Mutations in a minibinder against the Brome streak virus helicase domain

The starting design was a helical minibinder of 73 residues, sitting with its third and fourth helices against a mostly helical patch of the target. That target was the helicase ATP-binding domain of the Brome streak virus genome polyprotein. All structures and binding changes here were computed, not measured.

Target sequence: RVLADKDNEFLVMGHVGCGKSTYFPVALSKQARVLICEPTRVLVTNLHDSMMHTCQVAPSVMMRNHRCITGSSIMVQTYGFALHYLVNNPENLQQYDFVLFDEVHHTCAEKVVLYNWLKGRDWGGKIVKLTATDRSPSAEIKAQKSLDIMTL

Starting design: SLEEYIKLMDEYLAAGEVDKAIDLVAKVVHLIKSEELLASIADRLMKKVKTDKQAKRVINVIKLFYAIQEANN

Here is the predicted structure of the unmutated complex.
Amino acid sequence: RVLADKDNEFLVMGHVGCGKSTYFPVALSKQARVLICEPTRVLVTNLHDSMMHTCQVAPSVMMRNHRCITGSSIMVQTYGFALHYLVNNPENLQQYDFVLFDEVHHTCAEKVVLYNWLKGRDWGGKIVKLTATDRSPSAEIKAQKSLDIMTL
Amino acid sequence: SLEEYIKLMDEYLAAGEVDKAIDLVAKVVHLIKSEELLASIADRLMKKVKTDKQAKRVINVIKLFYAIQEANN
């Protein structure tokens, strides 16, 4: 399920196990270049392994003292690494069409700084927030816009 | 108190003194005890940041917070 929050920001909500962190980015990656940000190194590693085992996709991974570059159009980084790398190499933002904020409810100052920095950039890409918490009743969820990126 | 420093930070930001606000937070980062409060402060700073140099300075304050938390553990 995808909800548009603003013109260039989207919220993806799903129950646990719906594949929002694996199948959704893989579907996007067929027509787009995707950066996925995770709050911790363990979550980066777990996502990499899950994509390989579930989707047969080997995403690139970058984090402090660890780089595994593949031919995939999916890159997975920690919020801290992504923030530091992009602020020091801002031209590299242009290589991404989507930046996915995974675990969007996790409290992380680096996530907050990255989000605000991205919003201040002259960058044509899309921000997608992924939430693992789906406690809202279906009747309370009102789709304002359909996000066609799910069909790419 | 930390509350007084946060009020001063907000006064600097309202006056457009972004670098002074960042410097103030860097000086008192040891008084910030939760990441929730740090994230709130970082959000307010980043809404006023105009340059990548200023953004890098906010990033360095966050790194200092984590270094202090690690040393206290």

Binder helix 3 ran from the target's loop residue Thr107 past Ala109, Val112 and Val113 to Asn116 and Trp117. Helix 4 shared part of that surface and also met target Leu83, His84, Val87, Asn88, Glu110 and Arg121. Each mutant was made from, and compared with, the working design, meaning the best binder up to that point.

1. Glu35Leu had a likely negative computed binding outlook. On helix 3, Glu35 had rested against target Thr107 and hydrogen-bonded to the Ala109 backbone. Leucine, whose side chain cannot form such a bond, only grazed Thr107, suggesting that a polar group mattered here. Binder Tyr66 gained a hydrogen bond to target Glu110, while binder Lys47 lost its bond to target Asn116.

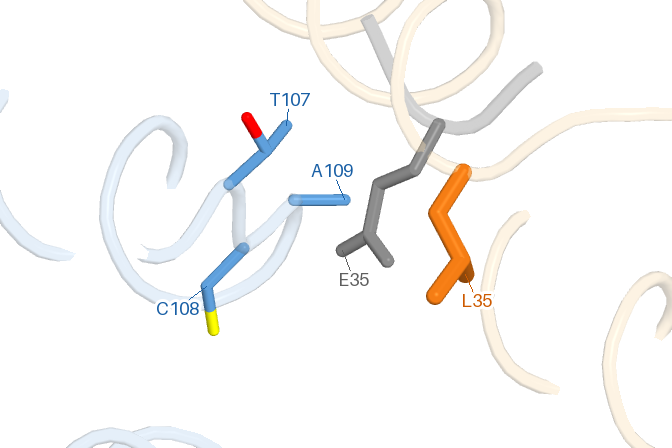
Glu35Leu, with the old side chain in gray, the new one in orange, and target Thr107, Cys108 and Ala109 in blue. Dashes in these pictures mark polar contacts in a single prediction; the discussion ignores those that don't recur across predictions.

2. Ala39Tyr was modelled as strongly unfavorable for binding the target. The small methyl group of Ala39, on helix 3, had lain against target Ala109. With tyrosine, the binder could not be placed reliably, perhaps because so close an approach left no room for a ring.

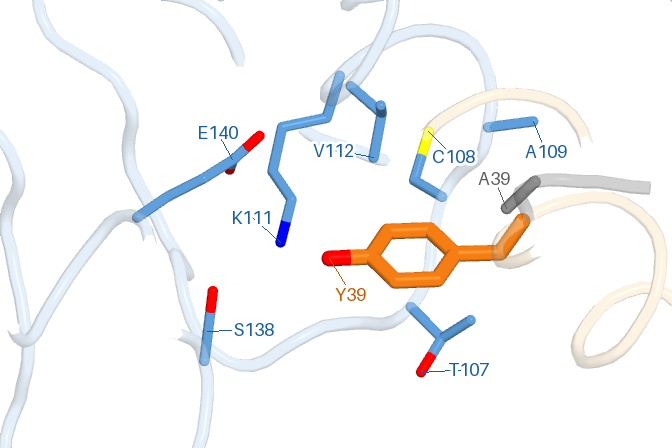
Ala39Tyr beside target Thr107, Ala109, Lys111 and Val112.

3. In our computational screen, Glu35Tyr + Ala39Val + Lys47Gly was predicted to leave binding about unchanged, and it was not kept. Tyr35 retained the hydrogen bond to the target's Ala109 backbone and lay along Thr107, Cys108 and Ala109, while Val39 reached target Thr107 as well as Ala109. Gly47 gave up the lysine's bond to target Asn116. Binder Tyr66 gained a hydrogen bond to target Glu110, but binder Leu38 and Ile62 came off target Ala109 and Val113, respectively. Gains and losses may have cancelled.

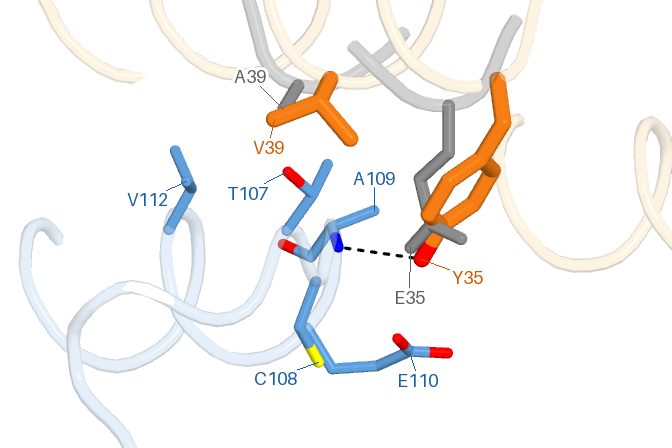
Glu35Tyr and Ala39Val with target Thr107, Cys108, Ala109, Glu110 and Val112.

4. The Asp52Glu mutant's predicted affinity seemed lower than that of the working design. On helix 4, both acids hydrogen-bonded to target Trp117 and formed a salt bridge with target Arg121. Binder Lys56, however, stopped packing against target Asn88. Fitting a longer side chain to the same partners may have nudged the helix.

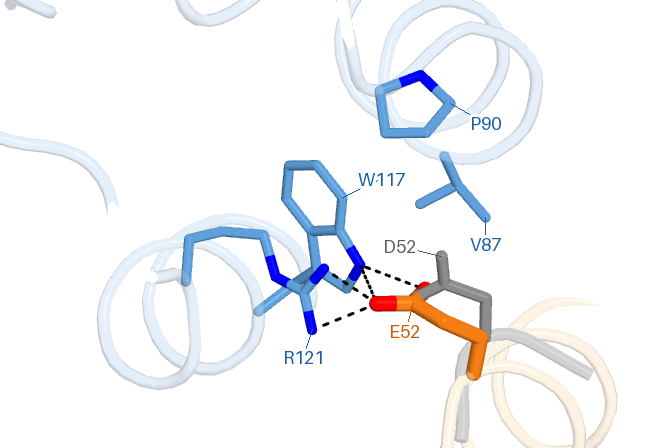
Asp52Glu with target Val87, Pro90, Trp117 and Arg121.

5. For Lys56Tyr, the predicted binding outlook was strongly negative. Lys56, on helix 4, had lain across target Val87 and Asn88 and hydrogen-bonded to the latter. The mutant gave no dependable complex. A rigid ring may have been a poor substitute for lysine's flexible chain.

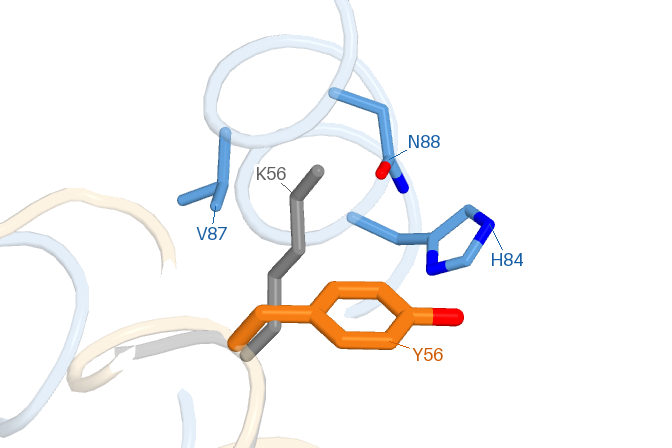
Lys56Tyr near target His84, Val87 and Asn88.

6. Against this target, Glu35Trp was computed to be highly unfavorable. The binder's position became uncertain, so no new contacts could be assigned. Since tyrosine had been tolerated here alongside other mutations, an aromatic ring was probably not the problem in itself. Tryptophan may have been too broad, or unable to reproduce the bond to the target's Ala109 backbone.

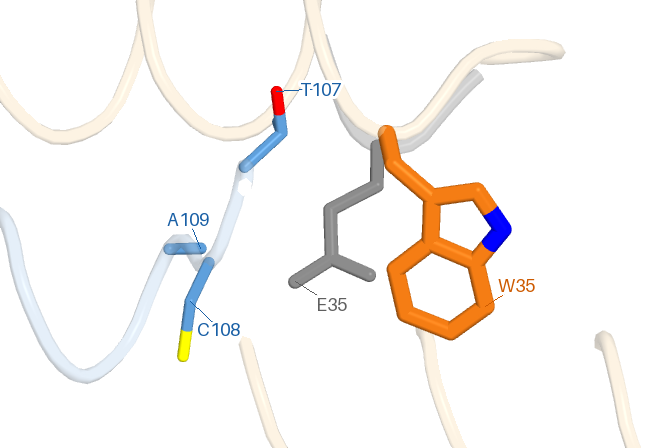
Glu35Trp laid onto the earlier design's pose, with target Thr107, Cys108 and Ala109.

7. Our screen predicted that Leu38Phe would weaken binding greatly. Leu38 was among the helix 3 residues gathered around target Ala109. Phenylalanine kept the position hydrophobic, yet no trustworthy arrangement emerged, which suggested that size and shape mattered too.

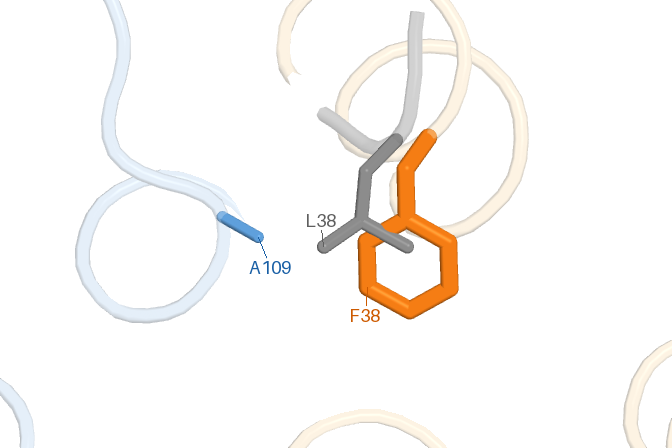
Leu38Phe next to target Ala109.

8. The modelled affinity of Asp52Leu appeared far lower than the working design's. Leucine is close to aspartate in shape, but its side chain could offer neither the hydrogen bond to target Trp117 nor a charge to pair with target Arg121. The complex was not reliably placed. Together with the milder loss from glutamate, this pointed to a need for an acid here.

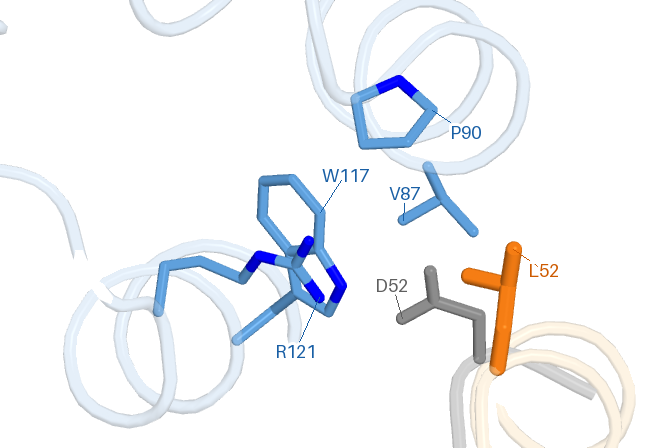
Asp52Leu overlaid on the earlier design's pose, with target Val87, Pro90, Trp117 and Arg121.

9. Asp19Glu had a likely positive computed binding outlook, and it entered the working design. The position lay on helix 2, and neither acid made steady contact with the target, so the contacts did not explain the gain. Glutamate generally suits helices better than aspartate and may have steadied the binder's fold.

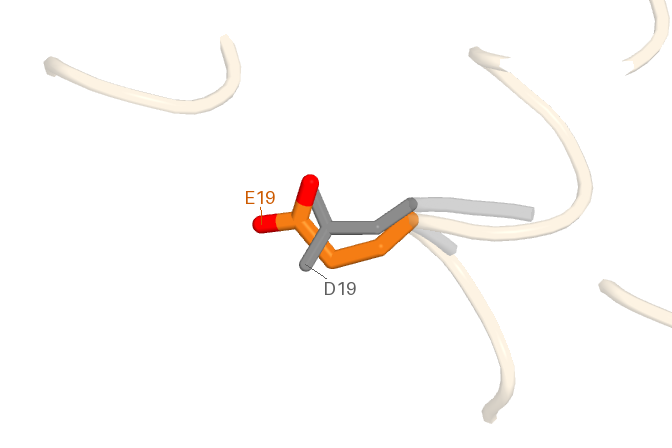
Asp19Glu, with no target residue close enough to be drawn.

10. Met46Tyr was predicted to be very unfavorable for binding. From helix 3, Met46 had fitted against target Val113, Asn116 and Trp117, whereas the mutant had no well-defined placement. Methionine can bend to follow an uneven surface, which the stiffer, wider tyrosine presumably could not do.

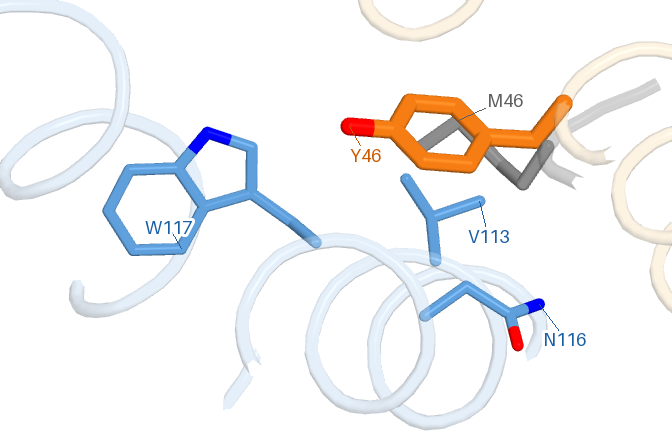
Met46Tyr with target Val113, Asn116 and Trp117.

11. In the screen, Ile62Arg was predicted to weaken binding sharply. Ile62, on helix 4, had covered target Ala109, Glu110 and Val113. Although arginine could in principle pair with that glutamate, no credible complex resulted. Burying a long, charged side chain in this snug spot was probably costly.

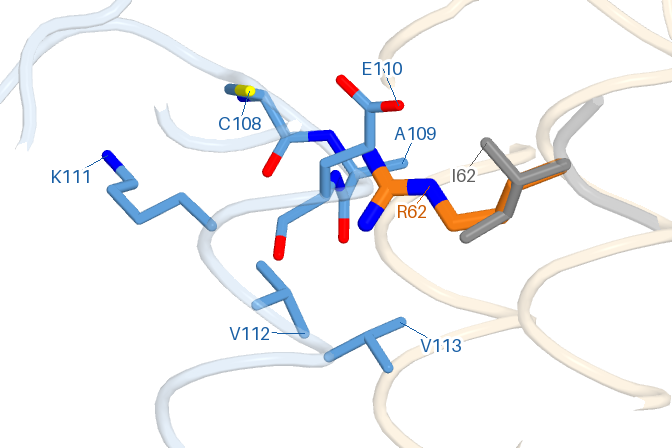
Ile62Arg laid onto the earlier design's pose, with target Cys108 through Val113.

12. Seemingly, Asp43Gln had a lower computed affinity than the working design. Asp43, on helix 3, had leaned on target Val112 and hydrogen-bonded to target Asn116. Glutamine kept the packing but lost the bond, so the short, charged carboxylate appeared the better partner for the target's amide.

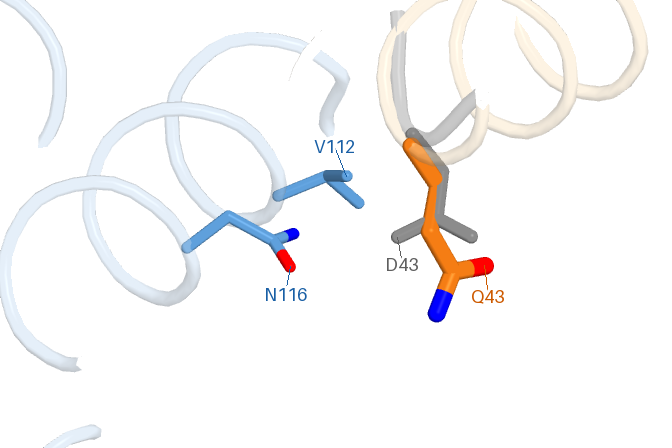
Asp43Gln beside target Val112 and Asn116.

13. For Ala55Val, the predicted binding outlook was positive, and the mutation joined Asp19Glu in the working design. Ala55, on helix 4, had only brushed target Trp117. Valine settled against both that ring and target Val87, apparently filling a hydrophobic gap. The gain came even though binder Ile62 lost contact with target Val113.

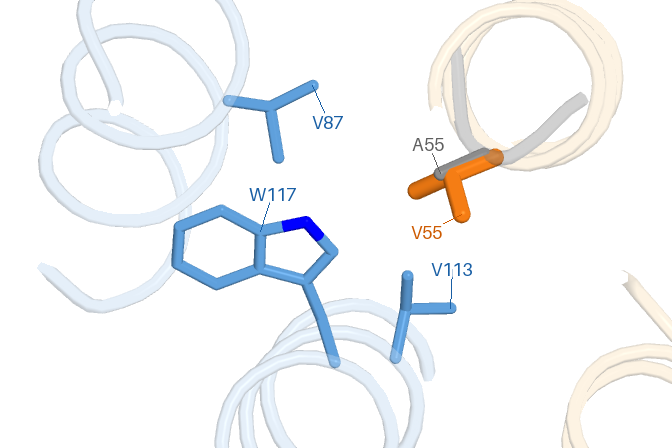
Ala55Val with target Val87, Val113 and Trp117.

14. Ile59Trp was modelled as strongly unfavorable toward the target. On helix 4, Ile59 had sat on target Leu83 and Val87, while tryptophan met Leu83 and His84. Binder Val55 also came off target Val87, and binder Lys63 lost its hydrogen bond to target His84. The large ring seemed to have displaced its neighbors a helical turn to either side.

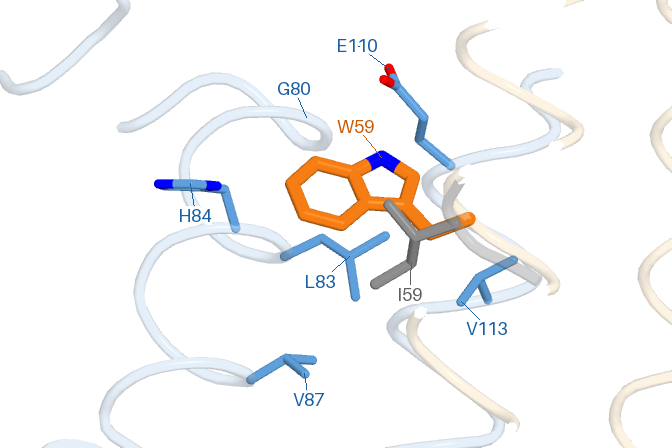
Ile59Trp among target Leu83, His84, Val87, Glu110 and Val113.

15. Our computational screen predicted much weaker binding for Leu64Lys. Neither side chain at this helix 4 position touched the target steadily. On helix 3, however, Glu35 and Asp43 lost their hydrogen bonds to the target's Ala109 backbone and Asn116, respectively, and binder Ala39 left target Ala109. The leucine may have supported the binder's own packing, with a charge there disturbing the interface indirectly.

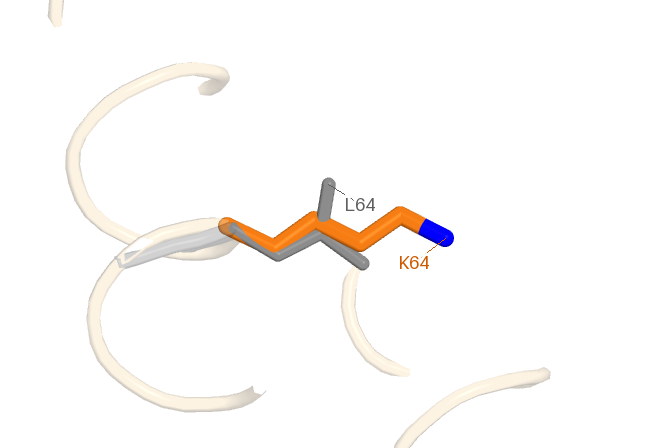
Leu64Lys, with the old binder laid onto the new pose and no target residue near enough to be drawn.

16. The predicted affinity of Met46Ala + Lys47Val + Ile62Leu seemed far below that of the working design. Ala46 still met target Asn116 but no longer reached Val113 or Trp117. Val47 merely skimmed target Asn116, to which lysine had hydrogen-bonded, while Leu62 kept isoleucine's contacts with target Ala109 and Glu110. The visible losses lay on helix 3, but no mutation's share was isolated.

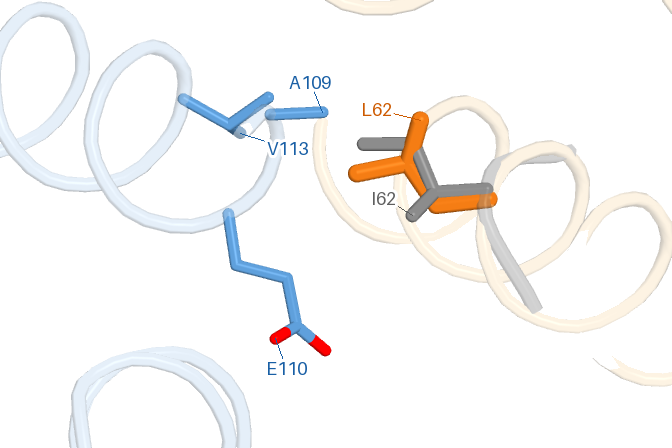
Ile62Leu with target Ala109, Glu110 and Val113.

17. Ile62Gln had a strongly negative computed binding outlook. Glutamine kept the contacts with target Ala109 and Glu110 and added Val113, while binder Asp52 lost its hydrogen bond to target Trp117. As with arginine, the likely difficulty was a polar group in a place suited to a hydrocarbon side chain.

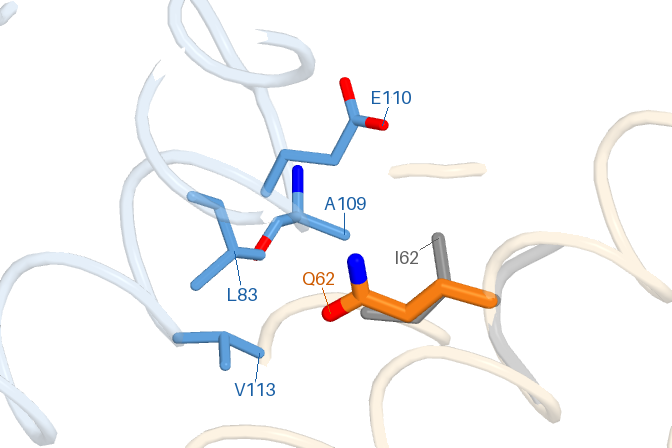
Ile62Gln with target Leu83, Ala109, Glu110 and Val113.

18. Ala39Ser + Ala42Leu + Tyr66Lys was predicted to be favorable for binding, and all three mutations were carried forward. Ser39 replaced alanine's packing against target Ala109 with a hydrogen bond to its backbone. Leu42, also on helix 3, touched target Val112 and Val113 only lightly, as alanine had, and now grazed Ala109 too. On helix 4, Tyr66 had by then been in only faint contact with target Ala109 and Glu110, whereas Lys66 formed a salt bridge with that glutamate. Binder Val58 gained contact with target Val113, and binder Met46 lost target Trp117. Binder Glu35 settled against target Ala109 but came near the like charge of Glu110. The new polar pairings plausibly helped, though none of these mutations was tested alone.

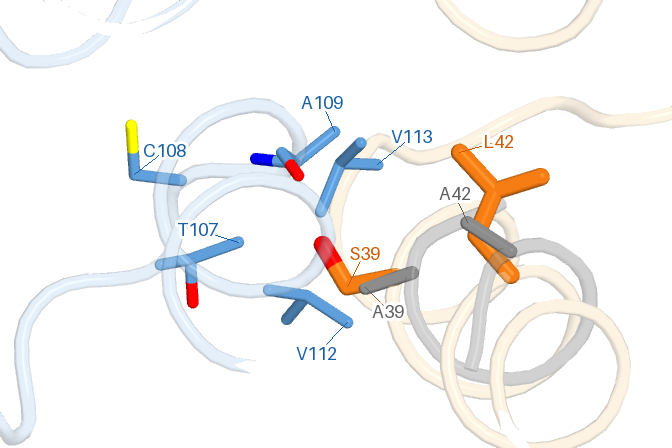
Ala39Ser and Ala42Leu with target Thr107, Cys108, Ala109, Val112 and Val113.

19. In our screen, Lys63Arg was predicted to leave binding essentially unchanged, and it was not adopted. In the working design, Lys63 on helix 4 scarcely reached target His84. Arginine hydrogen-bonded to it, but such a bond may gain little when water can serve both partners equally well.

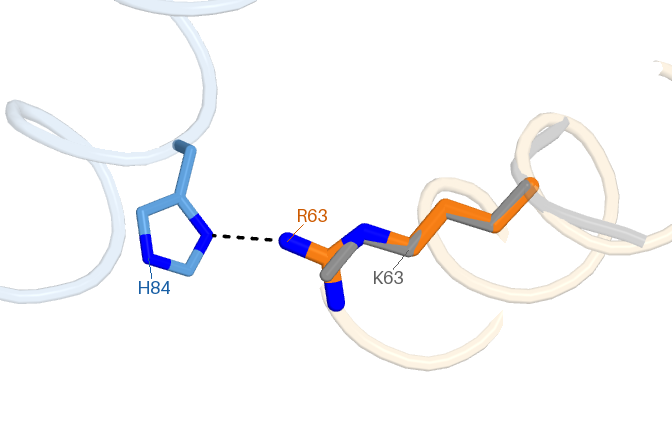
Lys63Arg beside target His84.

The best design overall was mutant 18, which carried Asp19Glu + Ala39Ser + Ala42Leu + Ala55Val + Tyr66Lys. It was predicted to bind far better than the starting design, and its interface was modelled with confidence.

Final design: SLEEYIKLMDEYLAAGEVEKAIDLVAKVVHLIKSEELLSSILDRLMKKVKTDKQVKRVINVIKLFKAIQEANN

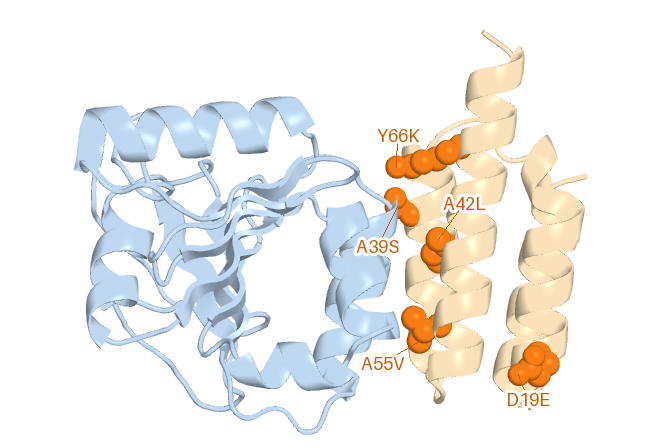
The whole final complex, with the target in pale blue, the binder in pale orange and the side chains that differ from the start as orange spheres.

Overall, the predictions favored medium-sized hydrophobic side chains over the target's Leu83, Val87, Ala109, Val113 and Trp117. Binder Leu38, Met46, Val55, Val58, Ile59 and Ile62 supplied these, and the modest step from alanine to valine at position 55 helped on its own.

Around that center, they favored well-matched polar groups. Binder Glu35 and a small Ser39 bonded to the target's Ala109 backbone, with binder Glu36 resting on target Thr107. Binder Asp43 and Lys47 engaged target Asn116, and a short acid at position 52 paired with target Trp117 and Arg121. A lysine at position 66 complemented target Glu110, though it was supported only jointly with Ser39 and Leu42. Away from the interface, glutamate was preferred at position 19 and leucine over lysine at 64.

The predictions argued against tryptophan at binder position 35, the aromatic replacements tried at 38, 39, 46, 56 and 59, and polar or charged residues at 62. They also disfavored giving up the hydrogen bonds made from positions 35, 43 and 52.